# Shaping a minibinder against a bacterial peroxiredoxin

A loop tyrosine is the landmark of this site on the target, a bacterial thioredoxin-dependent peroxiredoxin. All three helices of the 70-residue starting binder touch it.

Target sequence: MSELITAASLSGKAAPDFRLADASGAPRGLADFAGTWLVLYFYPKASTPGCTREARDFTCMLPDFTAAGAAVVGVSPDSPKAIGNFTLKQDLGVALLSDPDRAVAKAYGAFGTKMMYGKAVTGIVRSTFLIGPDGTVRAVWSPVKVDGHAQAVLDELRRLAGK

Starting binder: SLSEEEQDRIDTRAYARIRVVHRRYMAILRSGDAGSPANQRRLAALERQAVVLMDRYPAIQFFMYDLDNQ

Structure prediction before any mutation:
């Protein structure tokens, strides 16, 4: 198998399409965000400490993202019910989508396998894609360290959007 | 069998446990003293603990990739 999709390789390219269920089961797709900036981030597991901090950071800063012309959307393999529970329990304002077969994460290169403790572990590589109004990936963070990340994304969005 | 919510709670707790083990393991590996006989024994013990958790709670293997980024 010679095809390698890395998150970084998407910079400057059309964002891979997606159509994923939200917490209610309603489908949301890339086309829903045409004409606006989109912060699309991938996280491994709802209701875990890093994922909770990341989602709350983006929620806290959501007015700033909105003022800069961007929506913020998170994607994980969790079921629609699990992301609904996560949203309610943590009072999240960001939209969350369910990618249970990890197909969208794979298309974005936000999915990987490595050896840990002599066993292959396979999972989401925490990643963020800043997608322009024309659907082009304008910035990529992969892998993400959560501390300071939401601010770093906002700073780059403001630079690119001239705000 | 366990409800989806109960299984999710179990997996979340198991993830918290492996996270602690992994952080301790990496702290020793990154020290200037990882090669000492005492620290080699500690690394081996931590590796055994991690493998036990992965075997007992197999779903956590799908969430562990991110542990090195924390």
């Amino acid at each position: 198998m010679s095809e390698l999709i890395t998150a970084a390789s998407l910079s400057g390219k059309a964002a891979p399409d997606f159509r994923l269920a939200d917490a209610s089961g309603a489908p949301r797709g890339l086309a829903d965000f045409a004409g606006t900036w989109l912060v699309l981030y991938f996280y491994p597991k709802a209701s875990t400490p890093g994922c909770t901090r990341e989602a709350r950071d983006f929620t806290c800063m959501l007015p700033d993202f909105t003022a800069a012309g961007a929506a913020v959307v998170g994607v994980s393999p969790d079921s629609p019910k699990a992301i609904g529970n996560f949203t309610l329990k943590q009072d999240l304002g960001v939209a969350l989508l369910s990618d249970p077969d990890r197909a969208v994460a794979k298309a974005y290169g936000a999915f990987g396998t490595k050896m840990m403790y002599g066993k292959a572990v396979t999972g989401i590589v925490r990643s963020t894609f800043l997608i322009g109004p024309d659907g082009t990936v304008r910035a990529v963070w992969s892998p993400v360290k959560v501390d300071g990340h939401a601010q770093a994304v906002l700073d780059e969005l403001r630079r690119l959007a001239g705000k | 069998s366990l409800s989806e919510e109960e299984q999710d709670r179990i997996d979340t707790r198991a993830y918290a446990r492996i996270r602690v083990v992994h952080r301790r393991y990496m702290a020793i590996l990154r020290s200037g003293d990882a090669g000492s006989p005492a620290n080699q024994r500690r690394l081996a013990a931590l590796e055994r603990q991690a493998v036990v958790l992965m075997d007992r709670y197999p779903a956590i293997q799908f969430f562990m990739y991110d542990l090195d980024n924390q």

Every structure here is modelled, and every verdict on binding is a prediction drawn from the modelled interface, not a measurement. Each trial makes one swap in the incumbent, the best design so far.

## The Tyr117 loop and its flanking strands

What does p.Glu47Trp do in binder helix 2? Predicted binding is stronger, and the swap is carried forward. Glutamate lies against target Tyr117, while tryptophan covers both Tyr117 and Gly118. An aromatic ring probably suits this uncharged patch better than a carboxylate does.

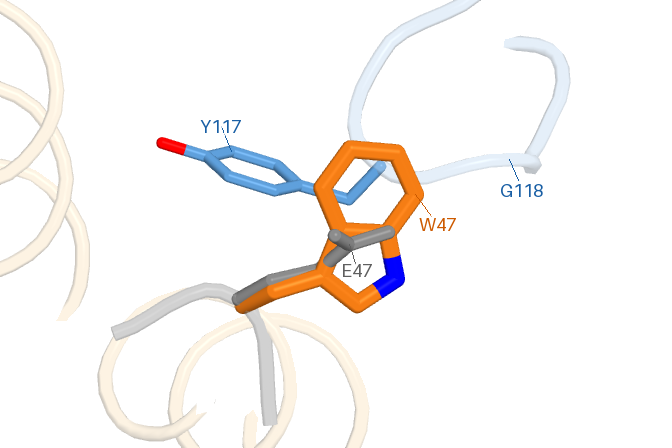
The p.Glu47Trp swap, with the old side chain gray, the new one orange, and target Tyr117 and Gly118 blue. Each close-up shows one of several predicted models, with close polar atoms joined by dashes; a bond that most other predictions lack is treated as absent in the text.

How does p.Tyr65Arg fare in helix 3? Predicted affinity is about the same, so tyrosine stays. Arginine hydrogen-bonds to the backbone of target Gly112, but gives up Thr113, Val125 and a backbone hydrogen bond to Lys114. It also puts positive charge near that lysine. Gains and costs may cancel.

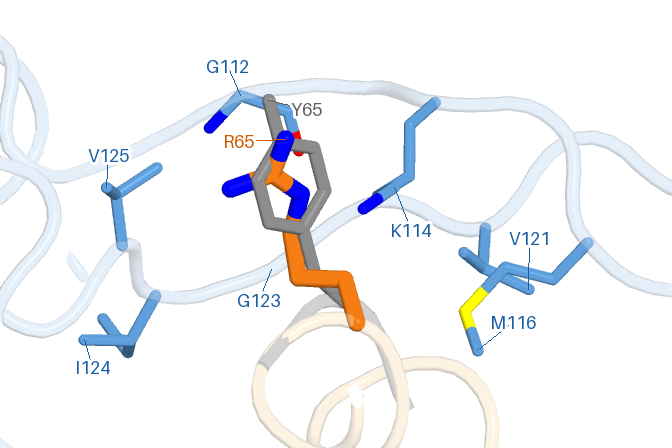
The p.Tyr65Arg swap beside target Gly112, Lys114 and Gly123.

What follows from p.Gln61Arg in the same helix? Predicted binding hardly changes, and the incumbent stands. Both side chains touch target Val121. A new hydrogen bond between the binder's backbone and that of target Thr122 may be offset by repulsion from target Lys119.

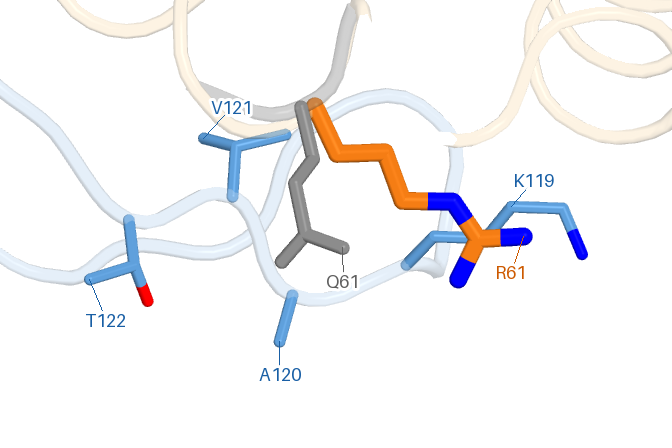
The p.Gln61Arg swap near target Lys119, Val121 and Thr122.

Does p.Tyr65Trp alter the picture? It gives a comparable predicted binder and is set aside. Tryptophan keeps the contacts from target Gly112 to Lys114, including the backbone hydrogen bond, and trades Gly123 for Pro143. The larger ring seems to add no net benefit.

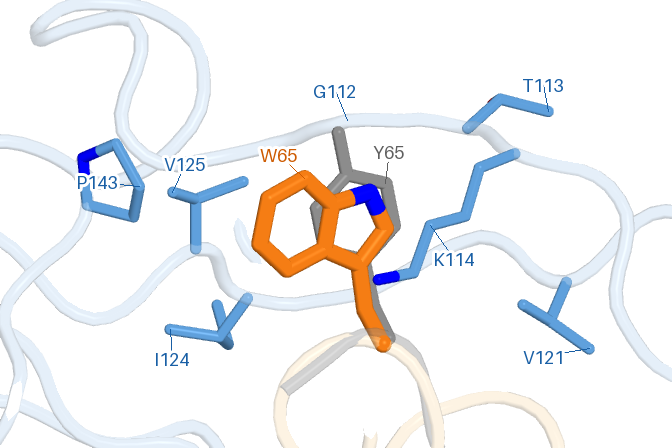
The p.Tyr65Trp swap with target Gly112, Lys114 and Pro143.

## Around the target's lysines

What is the effect of p.Glu5Gln in helix 1? Predicted affinity holds level, and glutamate remains. Glutamine still rests against target Lys81 but loses the salt bridge, suggesting that this charge pair contributes little.

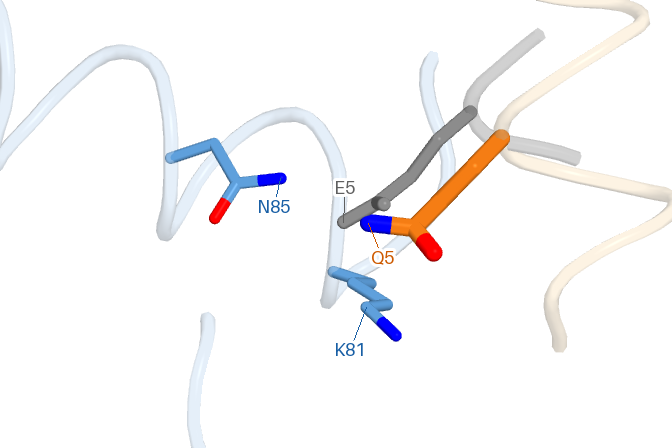
The p.Glu5Gln swap beside target Lys81 and Asn85.

And p.Asp68Met, near the end of helix 3? Predicted binding is far weaker, so aspartate stays. Methionine touches target Lys114 but cannot replace the salt bridge to it, and binder Tyr65 loses its backbone hydrogen bond to that lysine. The negative charge likely helps secure this end of the binder.

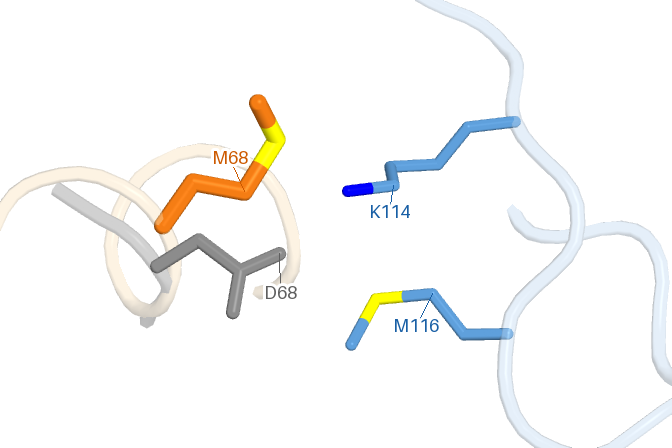
The p.Asp68Met swap near target Lys114 and Met116.

What comes of p.Phe63Trp, also in helix 3? The variant is a better predicted binder and becomes the incumbent. Either ring lies against target Lys45, while binder Gln61 and Met64 lose touch with target Val121. The contacts alone do not explain the gain, though a broader ring may cover more of the lysine.

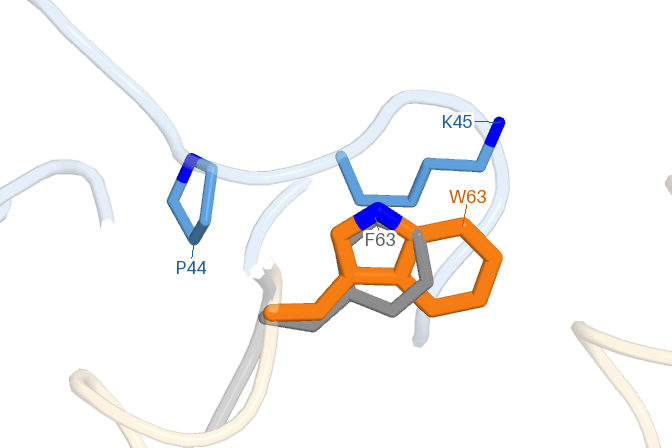
The p.Phe63Trp swap with target Pro44 and Lys45.

How does helix 1 respond to p.Tyr15Gln? Predicted affinity is much lower, and the swap is dropped. Tyrosine sits against target Thr48, whereas glutamine touches Lys45 instead. A flexible polar side chain probably cannot replace the ring's cover over this loop.

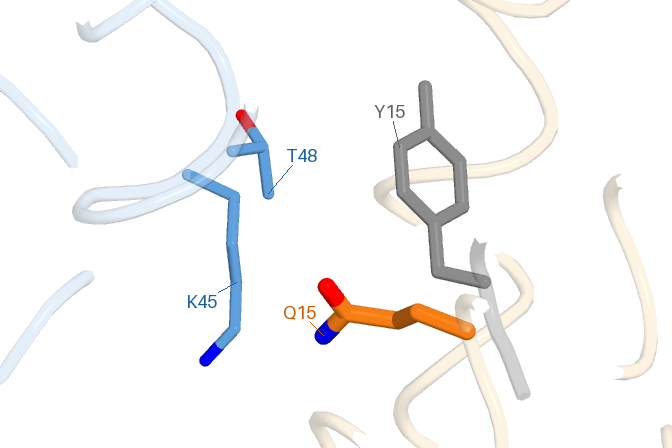
The p.Tyr15Gln swap beside target Lys45 and Thr48.

What happens with p.Asp55Glu in helix 2? Predicted binding is essentially unchanged, leaving the incumbent in place. Aspartate's salt bridge to target Lys119 gives way to simple packing, even though the longer glutamate carries the same charge.

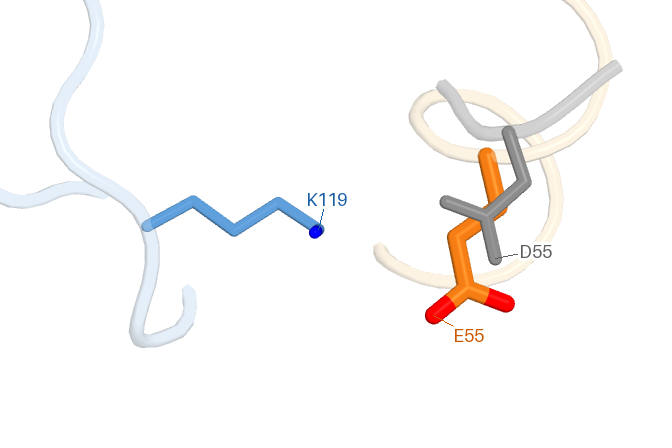
The p.Asp55Glu swap next to target Lys119.

Where does p.Arg19Phe in helix 1 lead? Predicted affinity is similar, and arginine is retained. It only grazes target Pro49, and phenylalanine finds no lasting partner, so there seems to be little interaction to gain or lose.

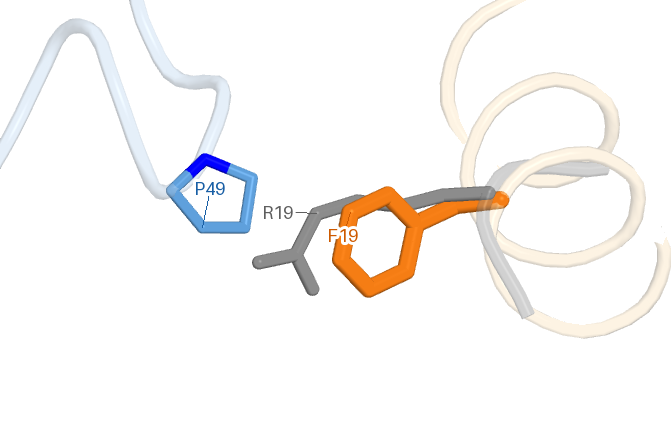
The p.Arg19Phe swap near target Pro49.

What about p.Trp63Gln? This is a poorer predicted binder, so tryptophan stays. Glutamine still touches target Lys45, as both aromatic residues do. Since tryptophan outranks both alternatives, the breadth of the surface laid against the lysine may be what counts.

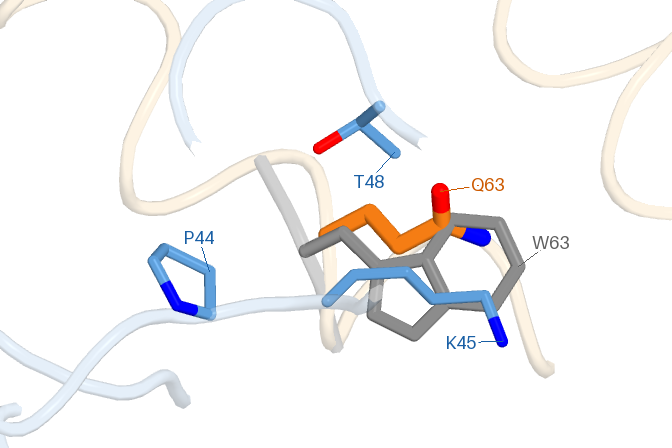
The p.Trp63Gln swap with target Pro44, Lys45 and Thr48.

How does p.Asp55Gly compare? Predicted binding stays about level, and the incumbent holds. Glycine loses the salt bridge to target Lys119, while binder Gln61 picks up contacts with Lys119 and Val121. Both swaps at position 55 suggest that this bridge is dispensable.

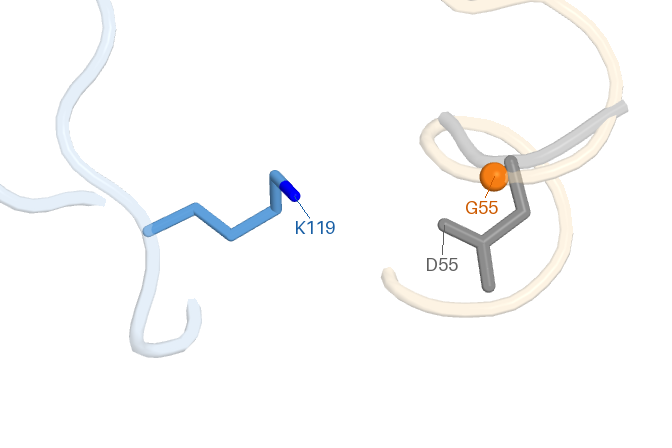
The p.Asp55Gly swap beside target Lys119.

## From Gly112 to Gly123, and nearby Arg102

What does p.His22Ile bring to helix 1? Predicted binding is much weaker, and histidine is kept. Histidine touches target Met116 and Tyr117 and hydrogen-bonds to the latter, but isoleucine merely brushes Met116. Binder Ala50 and Met54 also lose Tyr117, so histidine plausibly positions that ring among the helices.

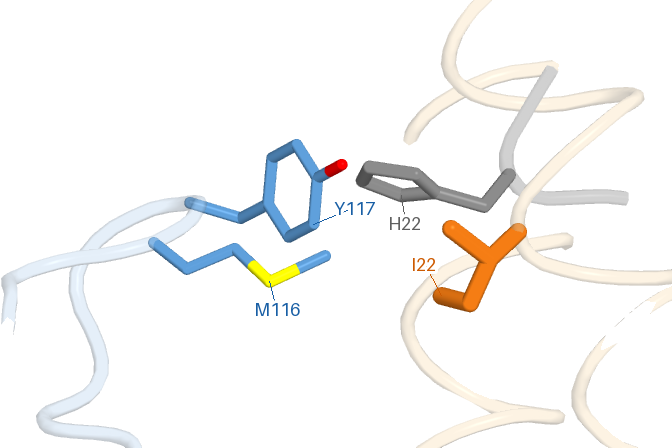
The p.His22Ile swap with target Met116 and Tyr117.

How does p.Tyr65Ile turn out? Predicted affinity is higher, making this the incumbent. Isoleucine keeps target Gly112, Thr113, Lys114 and Gly123, exchanges Val125 for Thr122, and loses the backbone hydrogen bond to Lys114. A compact, branched side chain may fit these strands more snugly than tyrosine, tryptophan or arginine.

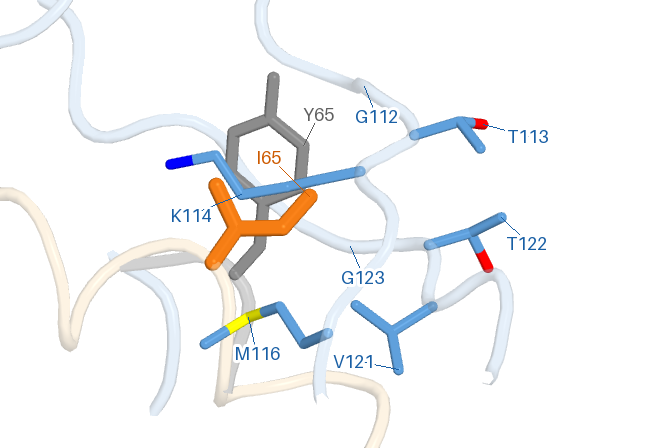
The p.Tyr65Ile swap among target Gly112, Lys114, Thr122 and Gly123.

What results from p.Phe62His in helix 3? Predicted binding is much the same, and the swap is not kept. Phenylalanine skims target Arg102 and Thr122 to Ile124, whereas histidine hydrogen-bonds to the Thr122 backbone. Binder Leu67 loses target Met116, which may offset the new bond.

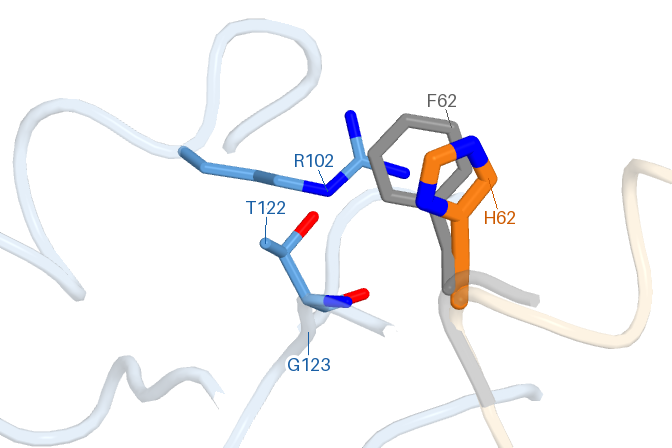
The p.Phe62His swap near target Arg102, Thr122 and Gly123.

And p.Trp47Phe? It yields a similar predicted binder, so tryptophan remains. Phenylalanine keeps target Tyr117 but lets go of Gly118. This suggests that the earlier gain over glutamate comes mainly from setting a ring against the tyrosine.

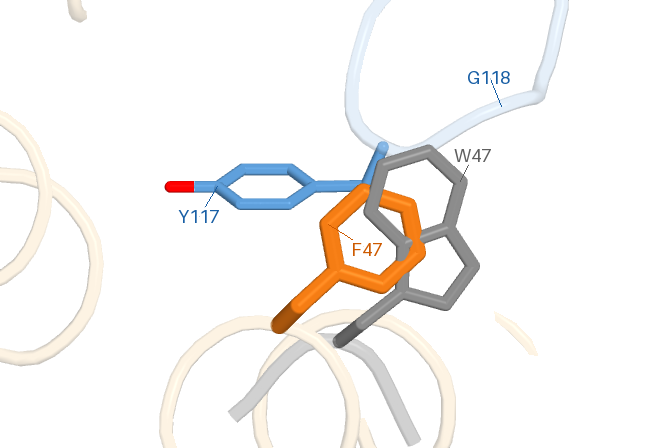
The p.Trp47Phe swap beside target Tyr117 and Gly118.

What does p.Met54Ala mean for helix 2? Predicted affinity is far lower, and methionine stays. It spans target Tyr117 and Lys119, while alanine reaches only the lysine. Binder Met64 and Leu67 also lose target Tyr117 and Met116, respectively, so the long nonpolar side chain probably supports the whole cluster.

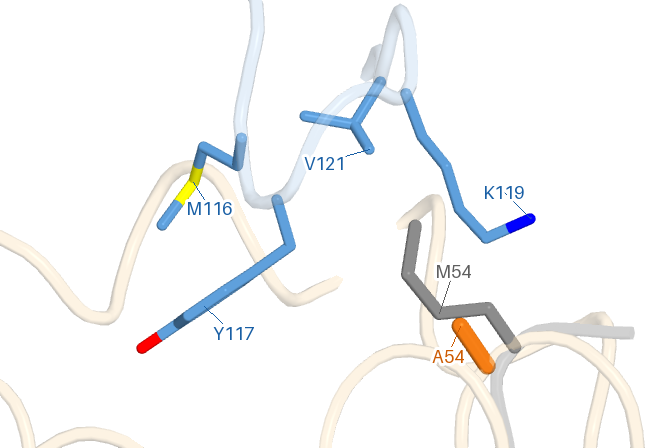
The p.Met54Ala swap with target Met116, Tyr117 and Lys119.

How does p.Phe62Glu perform? Predicted binding barely moves, and the incumbent is unchanged. Glutamate replaces the ring's glancing contacts with a salt bridge to target Arg102. The cost of drawing both charges away from water may cancel their attraction.

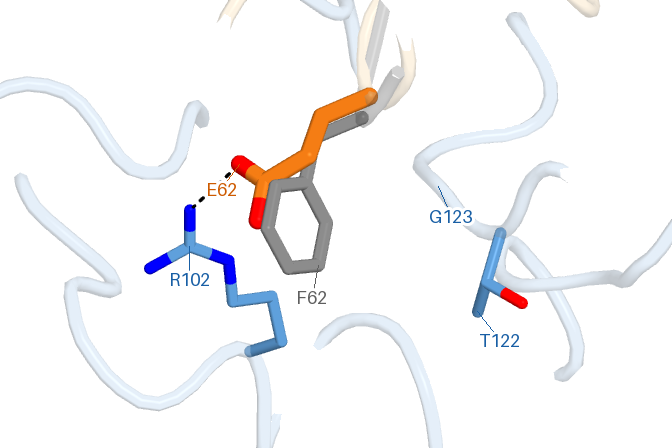
The p.Phe62Glu swap beside target Arg102, Thr122 and Gly123.

## The whole interface

The best design carries p.Glu47Trp + p.Phe63Trp + p.Tyr65Ile, and its predicted binding is far stronger than that of the start.

Final binder: SLSEEEQDRIDTRAYARIRVVHRRYMAILRSGDAGSPANQRRLAALWRQAVVLMDRYPAIQFWMIDLDNQ

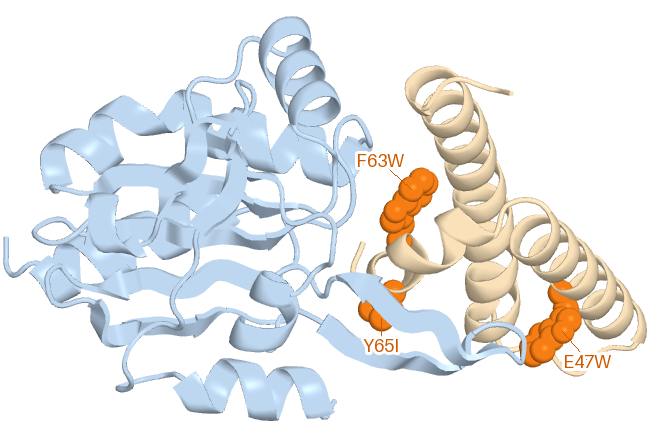
The final complex, with the target pale blue, the binder pale orange and the changed side chains as orange spheres.

The predictions favor enclosing target Tyr117 with a hydrogen-bonding histidine at binder position 22, a long nonpolar methionine at 54 and an aromatic ring at 47. They also favor binder Tyr15 against target Thr48, the broad binder Trp63 against target Lys45, and a compact isoleucine at 65 against the target's strands.

Among the charge pairs tested, binder Asp68 with target Lys114 is the one to preserve, while binder positions 5, 19, 55, 61 and 62 tolerate the swaps tried. The predictions argue against replacing the rings at 15 or 63 with glutamine, trimming 54 to alanine, or putting nonpolar side chains at 22 or 68.